A methionine on a β-strand, close to a proline-containing loop and a charged glutamate and arginine, marks the site considered here on a surface antigen domain-containing protein from unclassified Rhodobacterales. The binder is a nanobody, numbered sequentially and not by an antibody scheme. All structures and effects on binding are computed, not measured.

Target sequence: MISRPALAAALVIGVSLSSAAQAQYFLRPLNADGIGKAEWSQMSAAAKRLYHPEIQAEGAVTTWTSPSGAAGSVTLERVETRADGAPCVLLRYEVMTPALSAPDVARARRCRQPNGTWLISAQ

Starting nanobody: QVQLQESGGGLVQAGGSLRLSCAASGNPSPLAFMGWYRQAPGKEREFVAAILDNGTTFYADSVKGRFTISRDNAKNTVYLQMNSLKPEDTAVYYCASTSRTYWGQGTQVTVSS

Backbone model:
Amino acid sequence: MISRPALAAALVIGVSLSSAAQAQYFLRPLNADGIGKAEWSQMSAAAKRLYHPEIQAEGAVTTWTSPSGAAGSVTLERVETRADGAPCVLLRYEVMTPALSAPDVARARRCRQPNGTWLISAQ
Amino acid sequence: QVQLQESGGGLVQAGGSLRLSCAASGNPSPLAFMGWYRQAPGKEREFVAAILDNGTTFYADSVKGRFTISRDNAKNTVYLQMNSLKPEDTAVYYCASTSRTYWGQGTQVTVSS
């Protein structure tokens, strides 16, 4: 478990943490009972379909389900270009599990790096 | 803009049934999650049921087995079938979509003993 200051410092100086650690930190409102490795993998794959290999239209939605009864959606809310020219997408996640009393919602921006990978970018 | 219009509320005796409808209009697609919330006088709004565009459903414990949510994606309409109604189900019922960004005006359900 990486503390908030350590994660923020690593992102500020350009040192990358694993994609999983970044996703879990920035999307932690979605971290609920019933959301484990399989659900995070399904969610990540659904999100990736919105921007890889091609960035989809704003408003595009993908969904996922798991055998645990969890389900969710990812919406491409906005396509942006950063000042350095990097393409970025703002994604809205909605997650529901049998234990939740309402869908959990979170947003994350991902920006394409020169090597083709996509990293979560702080606002 | 998405507009949500509820209908089907009313007065019913305990043990009775009602069916609520929520029609979405405007440019509503895609609406991944749609659902129902309710608010009794003096209480906070509470979750009742939700449905994902692929048909996956979720229910509050207090309504499981009595209420059924469904949707017709071609009509952009969500339904709440409420059976075995109890006085504690009395509330204004609200339809909501997409991160609870869009809400209907509400429809009153009153269950008399």
């Amino acid at each position: 478990m990486i503390s908030r200051p350590a994660l923020a410092a690593a992102l500020v100086i350009g040192v990358s943490l694993s994609s999983a650690a970044q996703a879990q930190y920035f999307l932690r409102p979605l971290n609920a009972d019933g959301i484990g490795k399989a659900e995070w993998s399904q969610m990540s794959a659904a999100a990736k379909r919105l921007y890889h290999p091609e960035i989809q239209a704003e408003g595009a939605v993908t969904t996922w389900t798991s055998p645990s009864g969890a389900a969710g959606s990812v919406t491409l809310e906005r396509v942006e270009t950063r000042a350095d020219g990097a393409p970025c997408v703002l994604l809205r996640y909605e997650v529901m599990t049998p234990a939740l009393s309402a869908p959990d919602v979170a947003r994350a921006r991902r920006c394409r790096q020169p090597n083709g990978t996509w990293l979560i970018s702080a606002q | 803009q998405v507009q949500l219009q509820e209908s089907g509320g009313g007065l019913v005796q305990a043990g009775g049934s009602l069916r609520l409808s929520c029609a979405a209009s405007g440019n509503p697609s895609p609406l991944a999650f749609m659902g129902w919330y309710r608010q009794a006088p003096g209480k906070e709004r509470e979750f009742v049921a939700a449905i994902l565009d692929n048909g996956t459903t979720f229910y509050a414990d207090s309504v499981k087995g009595r209420f059924t949510i469904s949707r017709d994606n071609a009509k952009n309409t969500v339904y709440l079938q409420m059976n075995s109604l109890k006085p504690e189900d009395t509330a204004v019922y609200y339809c909501a979509s997409t991160s609870r960004t869009y809400w209907g005006q509400g429809t009153q359900v009153t269950v008399s003993s």

At the start, binder Phe33 (CDR1), Phe47 (framework) and Phe58 (CDR2) surround target Met96, while Ser99 in CDR3 hydrogen-bonds to target Arg92 and Glu94. Every replacement below is in the binder, and each variant is built on and compared with the reference, the best design so far.

The form carrying p.Ala32Leu, p.Asn54Ser and p.Phe58Tyr is predicted to grip the target less tightly. Binder Ala32 and Asn54 only graze the target, whereas Phe58 lies against target Ala71, Met96, Thr97 and Pro98. The variant cannot be placed reliably, and no single replacement can be blamed.

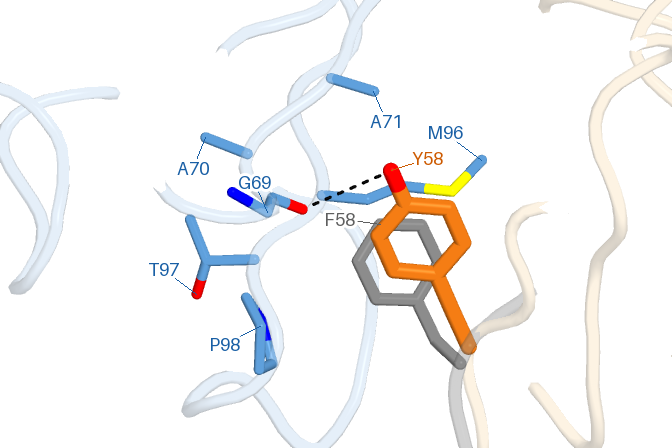
The p.Phe58Tyr replacement near target Ala71, Met96 and Pro98, with the old side chain gray, the new one orange and target residues blue. The close-ups each come from a single predicted structure, whose polar contacts are dashed; the description keeps to bonds found in a majority of the models.

The p.Ala96Pro change hurts predicted binding badly. Binder Ala96, at the base of CDR3, has no steady target contact, so contacts do not explain the result. Proline removes a backbone hydrogen-bond donor and may distort the loop's support, though the variant's placement is uncertain.

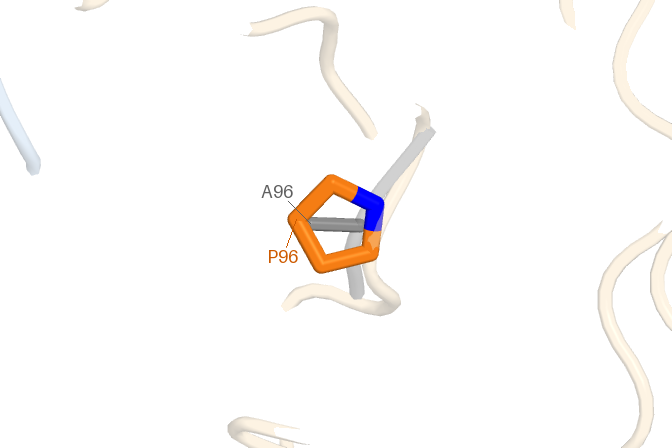
The p.Ala96Pro variant laid onto the earlier pose, with no target residue close enough to draw.

The binder bearing p.Phe58Leu is expected to stick far worse than the reference. No dependable binding arrangement emerges. Leucine is still hydrophobic, which suggests that the patch around target Met96 needs the broad, flat ring of phenylalanine in particular.

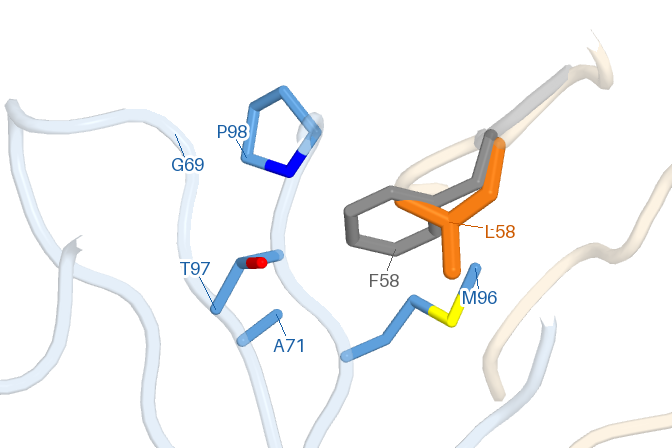
The p.Phe58Leu variant laid onto the earlier pose, near target Ala71, Met96 and Pro98.

Edited by p.Leu52Lys, the binder is predicted to bind much less strongly. Leu52 in CDR2 rests on target Thr63, and the lysine variant finds no convincing position. A charge may be costly to bury against this uncharged stretch of strand.

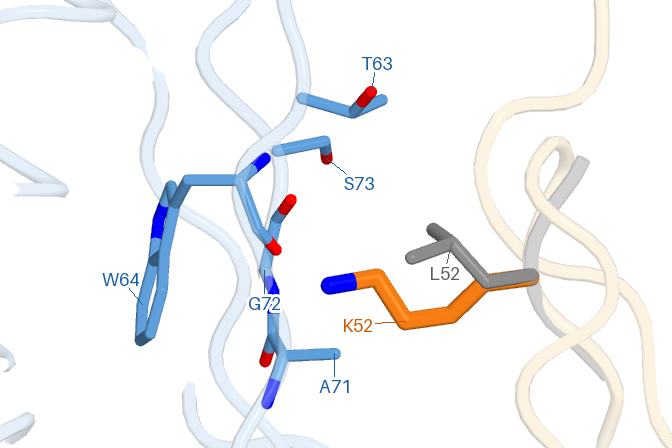
The p.Leu52Lys variant laid onto the earlier pose, near target Thr63, Ala71 and Gly72.

Next, p.Ala32Asp appears detrimental to modelled binding. Ala32 in CDR1 brushes target Val61, Ser73 and Glu94, so an aspartate could face both crowding and a like charge. The variant's placement is too doubtful to confirm either.

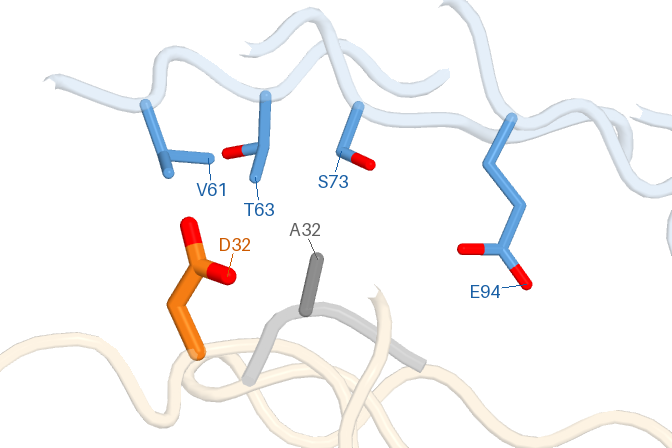
The p.Ala32Asp replacement near target Val61, Ser73 and Glu94.

The p.Pro30Tyr form is predicted to grip the target more tightly. Pro30 in CDR1 sits on target Gly59 and Val61. Tyrosine instead lies against target Arg92, and binder Ser29 gains a backbone hydrogen bond to the same arginine. Aromatic rings pair well with arginine's flat, charged end, a plausible source of the gain. This variant becomes the reference.

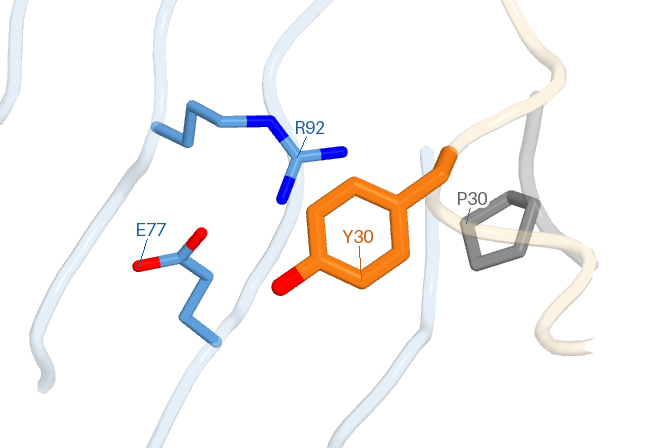
The p.Pro30Tyr replacement beside target Glu77 and Arg92, with the old binder laid onto the new pose.

Together, p.Tyr30Trp, p.Phe33Val and p.Phe58Val hurt predicted binding. Trp30 has no lasting contact, Val33 keeps target Gly72 and Met96 but loses Glu94 and Pro103, and Val58 moves to target Thr65 and Gly69. The binder shifts, bringing its Tyr37 against target residues 101 to 103, apparently without making up for the losses.

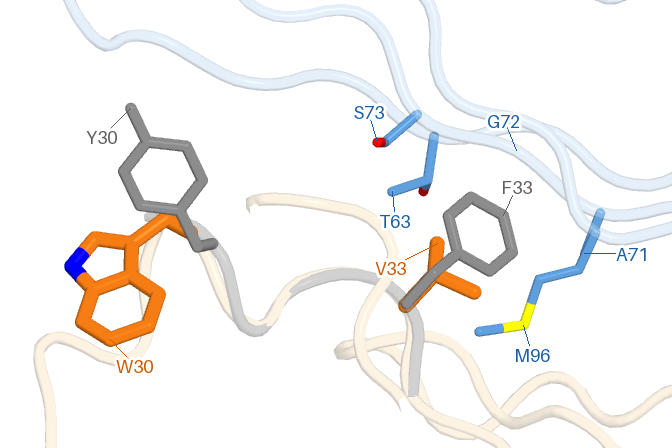
The p.Phe33Val and p.Tyr30Trp replacements with target Gly72, Ser73 and Met96, the old binder laid onto the new pose.

The binder bearing p.Thr98Gly is expected to stick better than the reference. Position 98 in CDR3 only skims the target before and after, but binder Tyr30 gains a hydrogen bond to target Glu77, Ser99 gains one to target Glu94, and Phe47 reaches target Pro103. Binder Thr56 and Phe58 lose touch with target Ala71 and Pro98, respectively. Removing the branched side chain may let the loop settle more comfortably. Gly98 is carried forward.

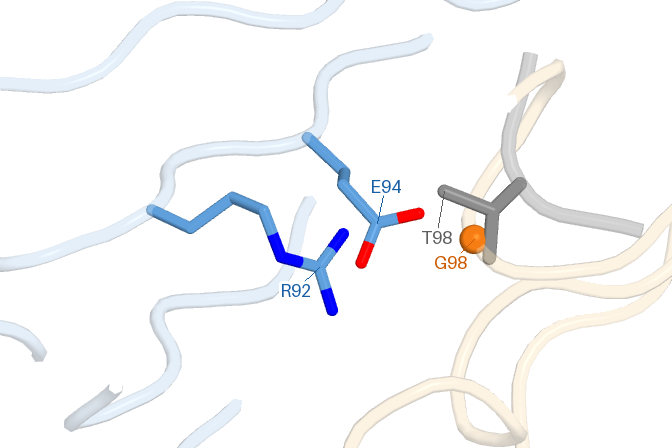
The p.Thr98Gly replacement near target Arg92 and Glu94.

With p.Asn54Asp, p.Phe58Lys and p.Arg100Gly, the binder is predicted to bind less strongly. Position 54 remains peripheral. Lys58 hydrogen-bonds to the backbone of target Thr97 and Leu100 but leaves Ala71, while Gly100 forfeits the arginine's salt bridge to target Asp104 and hydrogen bond to the Pro103 backbone. Binder Phe47 also leaves target Met96, and any of these losses could contribute.

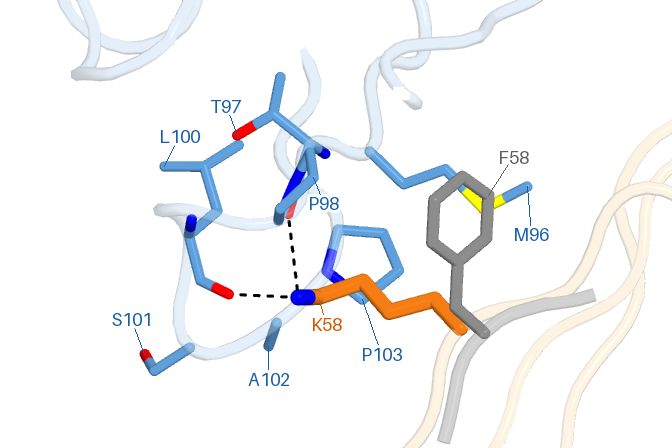
The p.Phe58Lys replacement near target Met96, Thr97 and Leu100.

On its own, p.Phe33Val appears highly detrimental to computed binding. The ring spans target Gly72, Glu94, Met96 and Pro103, whereas valine reaches only Glu94. Small contact gains in CDR2 seem unable to make up for the lost coverage.

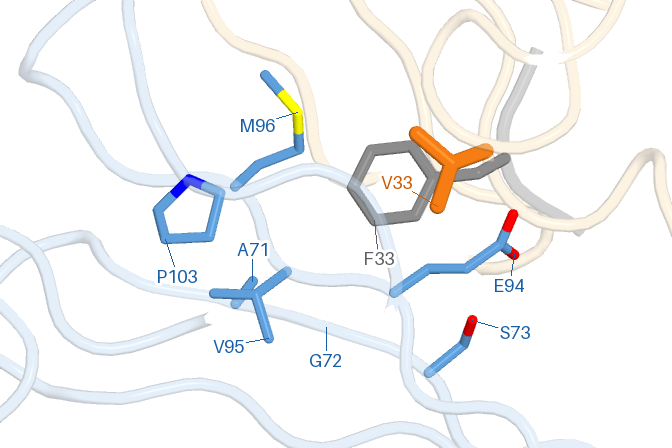
The p.Phe33Val replacement near target Gly72, Glu94, Met96 and Pro103.

The p.Tyr30Ala form is predicted to grip the target less tightly. Alanine scarcely reaches target Arg92 and cannot hydrogen-bond to Glu77. Binder Ser99 and Arg100 also lose hydrogen bonds, to target Glu94 and Pro103, suggesting that the ring steadies the interface beyond its own contacts.

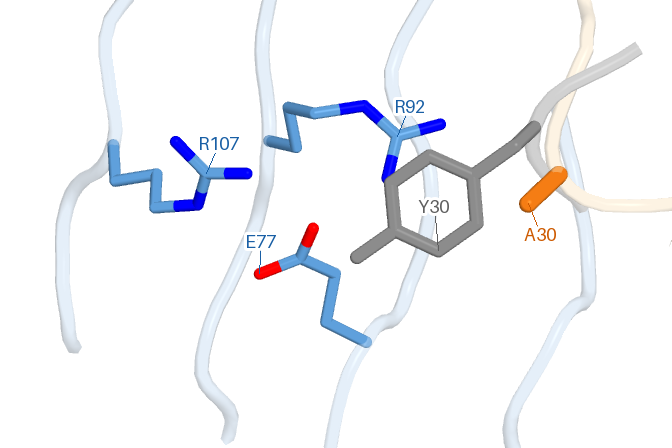
The p.Tyr30Ala replacement near target Glu77 and Arg92.

Combining p.Tyr30Asp, p.Thr56Met and p.Gly98Asn hurts predicted binding severely. The variant removes the ring from target Arg92 and enlarges two residues that make only glancing contact. Without a trustworthy placement, their effects cannot be separated.

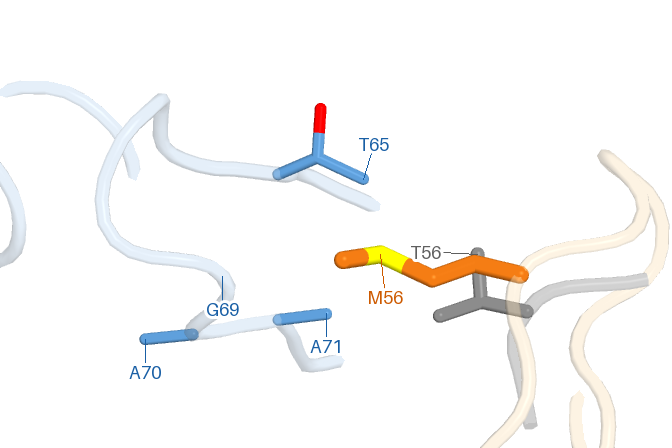
The p.Thr56Met replacement near target Thr65 and Ala71.

The binder bearing p.Leu52Thr is expected to stick far worse than the reference. Leucine covers target Thr63 and Gly72, while the shorter threonine just grazes Ala71. Binder Phe33 gains contact with that alanine, but leaving Thr63 uncovered probably costs more.

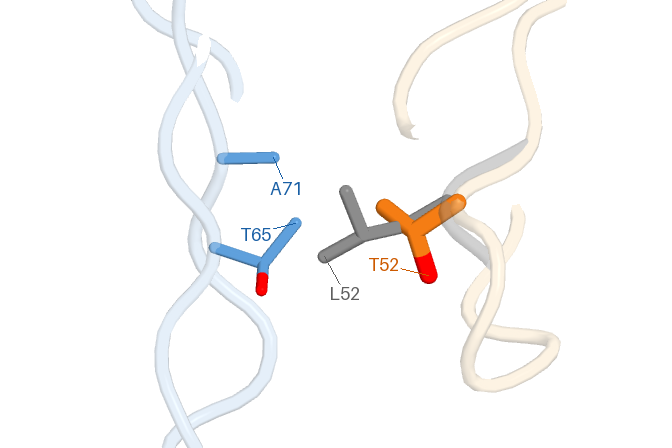
The p.Leu52Thr replacement near target Thr65 and Ala71, with the old binder laid onto the new pose.

Edited by p.Phe58Ser, the binder is predicted to bind less strongly. Serine keeps only faint contact with target Met96 and Thr97, and binder Phe47 also leaves the methionine. Binder Thr56 moves against target Ala71 and Met96 but seems a poor substitute for the ring.

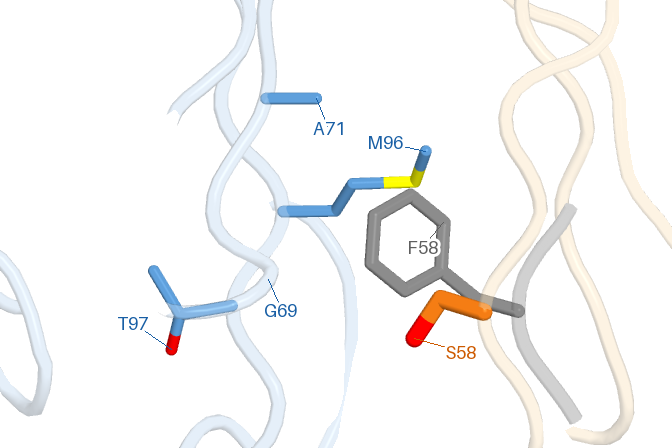
The p.Phe58Ser replacement near target Ala71, Met96 and Thr97.

The combination of p.Phe58Ile, p.Gly98Arg and p.Ser99Val appears highly detrimental to modelled binding. It removes the ring beside target Met96, puts a bulky positive residue near target Arg92 and deletes a hydroxyl close to target Glu94. Each is a possible cause, and the variant has no reliable placement.

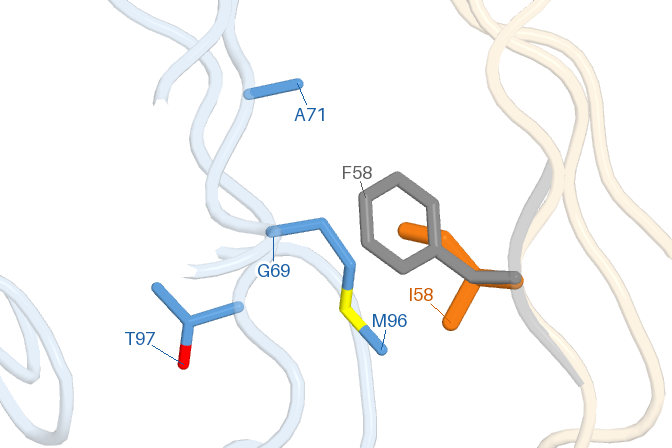
The p.Phe58Ile variant laid onto the earlier pose, near target Ala71, Met96 and Thr97.

The form carrying p.Phe33Ile, p.Leu52Thr and p.Asp53Leu is predicted to grip the target more tightly. Ile33 contacts only target Glu94 and Thr52 merely brushes Ala71, but Leu53 lies against target Val61 and Thr63, which the aspartate hardly reached. Binder Thr56 and Phe58 regain target Ala71 and Pro98, although Tyr30 loses its bond to target Glu77. Leu53 may take over the hydrophobic role of Leu52, which would explain why Thr52 is now tolerated, but no variant isolates it. All three replacements enter the reference.

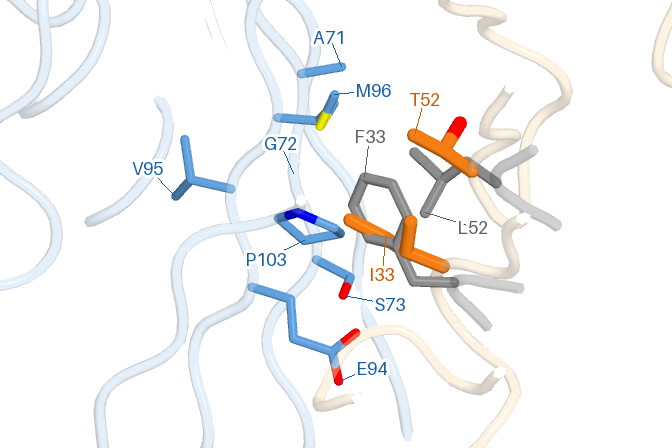
The p.Phe33Ile and p.Leu52Thr replacements near target Ala71, Glu94 and Met96.

The p.Tyr30Phe change is about neutral for predicted binding. Both rings rest on target Arg92, and in this reference the tyrosine no longer bonds to target Glu77, so its hydroxyl seems dispensable. The reference keeps Tyr30.

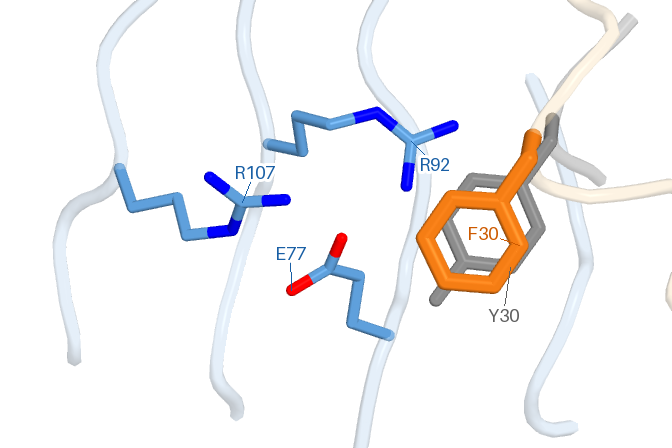
The p.Tyr30Phe replacement near target Glu77 and Arg92.

The binder bearing p.Phe58Tyr is expected to stick worse than the reference. Tyrosine stays against target Met96, Thr97 and Pro98 and adds hydrogen bonds to the backbone of Gly69, Ala71 and Met96, while binder Arg100 loses its bond to target Pro103. The contacts do not fully explain the result, though the new bonds may not repay the cost of burying a hydroxyl.

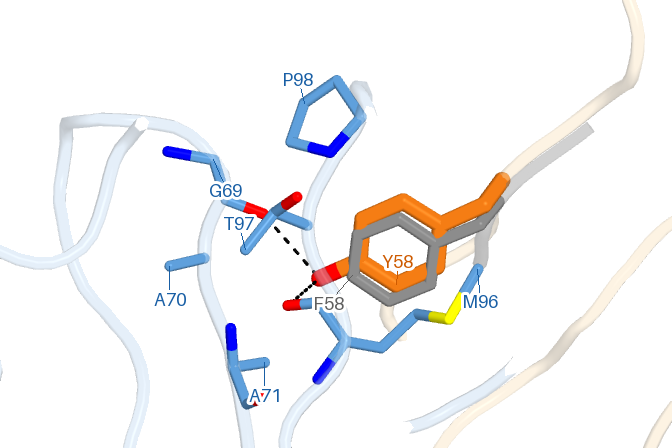
The p.Phe58Tyr replacement near target Gly69, Ala71, Met96 and Pro98.

With p.Leu53Trp, p.Phe58Lys and p.Arg100Gly, the binder is predicted to bind less strongly. It shifts on the target, and Trp53 trades target Val61 for Gly72. Lys58 bonds to the backbone of target Thr97, Pro98 and Leu100 but leaves Ala71, and Gly100 loses target Ala102 and Pro103. Hydrogen bonds gained in CDR1 apparently fail to compensate.

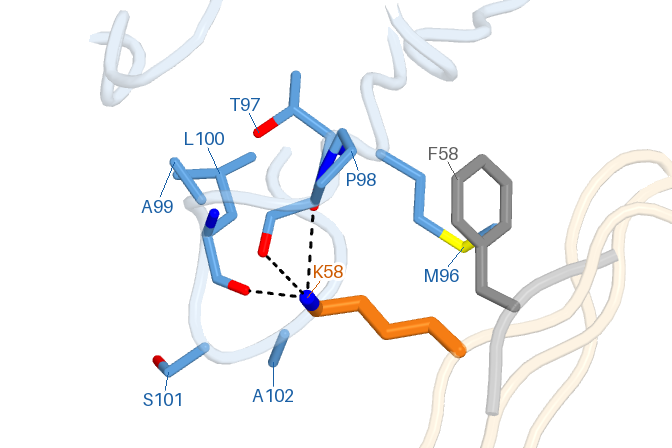
The p.Phe58Lys replacement near target Met96, Thr97, Pro98 and Leu100.

The best design overall carries p.Pro30Tyr, p.Phe33Ile, p.Leu52Thr, p.Asp53Leu and p.Thr98Gly. It is predicted to bind far better than the starting nanobody, and its interface is modelled with confidence.

Final nanobody: QVQLQESGGGLVQAGGSLRLSCAASGNPSYLAIMGWYRQAPGKEREFVAAITLNGTTFYADSVKGRFTISRDNAKNTVYLQMNSLKPEDTAVYYCASGSRTYWGQGTQVTVSS

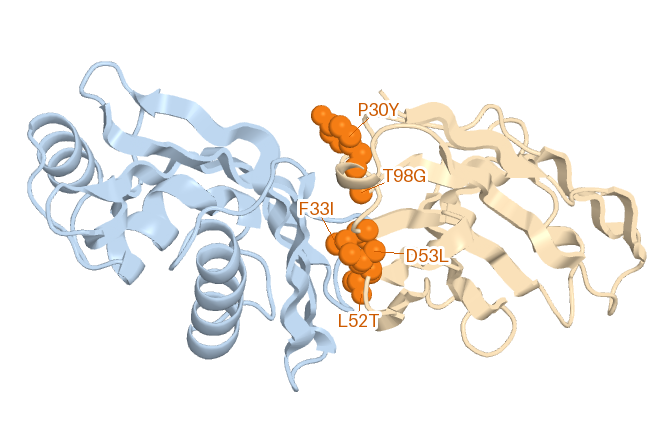
The final complex, with the target pale blue, the binder pale orange and side chains that differ from the start as orange spheres.

For this target, the predictions favor phenylalanine at binder position 58, covering target Ala71 and Met96 to Pro98, with binder Phe47 alongside. They favor tyrosine or phenylalanine at position 30 against target Arg92, and a leucine in CDR2 over target Thr63, at position 52 or, together with Ile33 and Thr52, at 53. Glycine is preferred to threonine at position 98. Binder Arg100, which bonds to the target Pro103 backbone, seems worth keeping, although it is never replaced alone. The predictions disfavor aspartate at 32, lysine at 52, proline at 96, and shrinking position 33 or 52 in isolation. At position 58, even replacements that add hydrogen bonds are not expected to match the plain aromatic ring.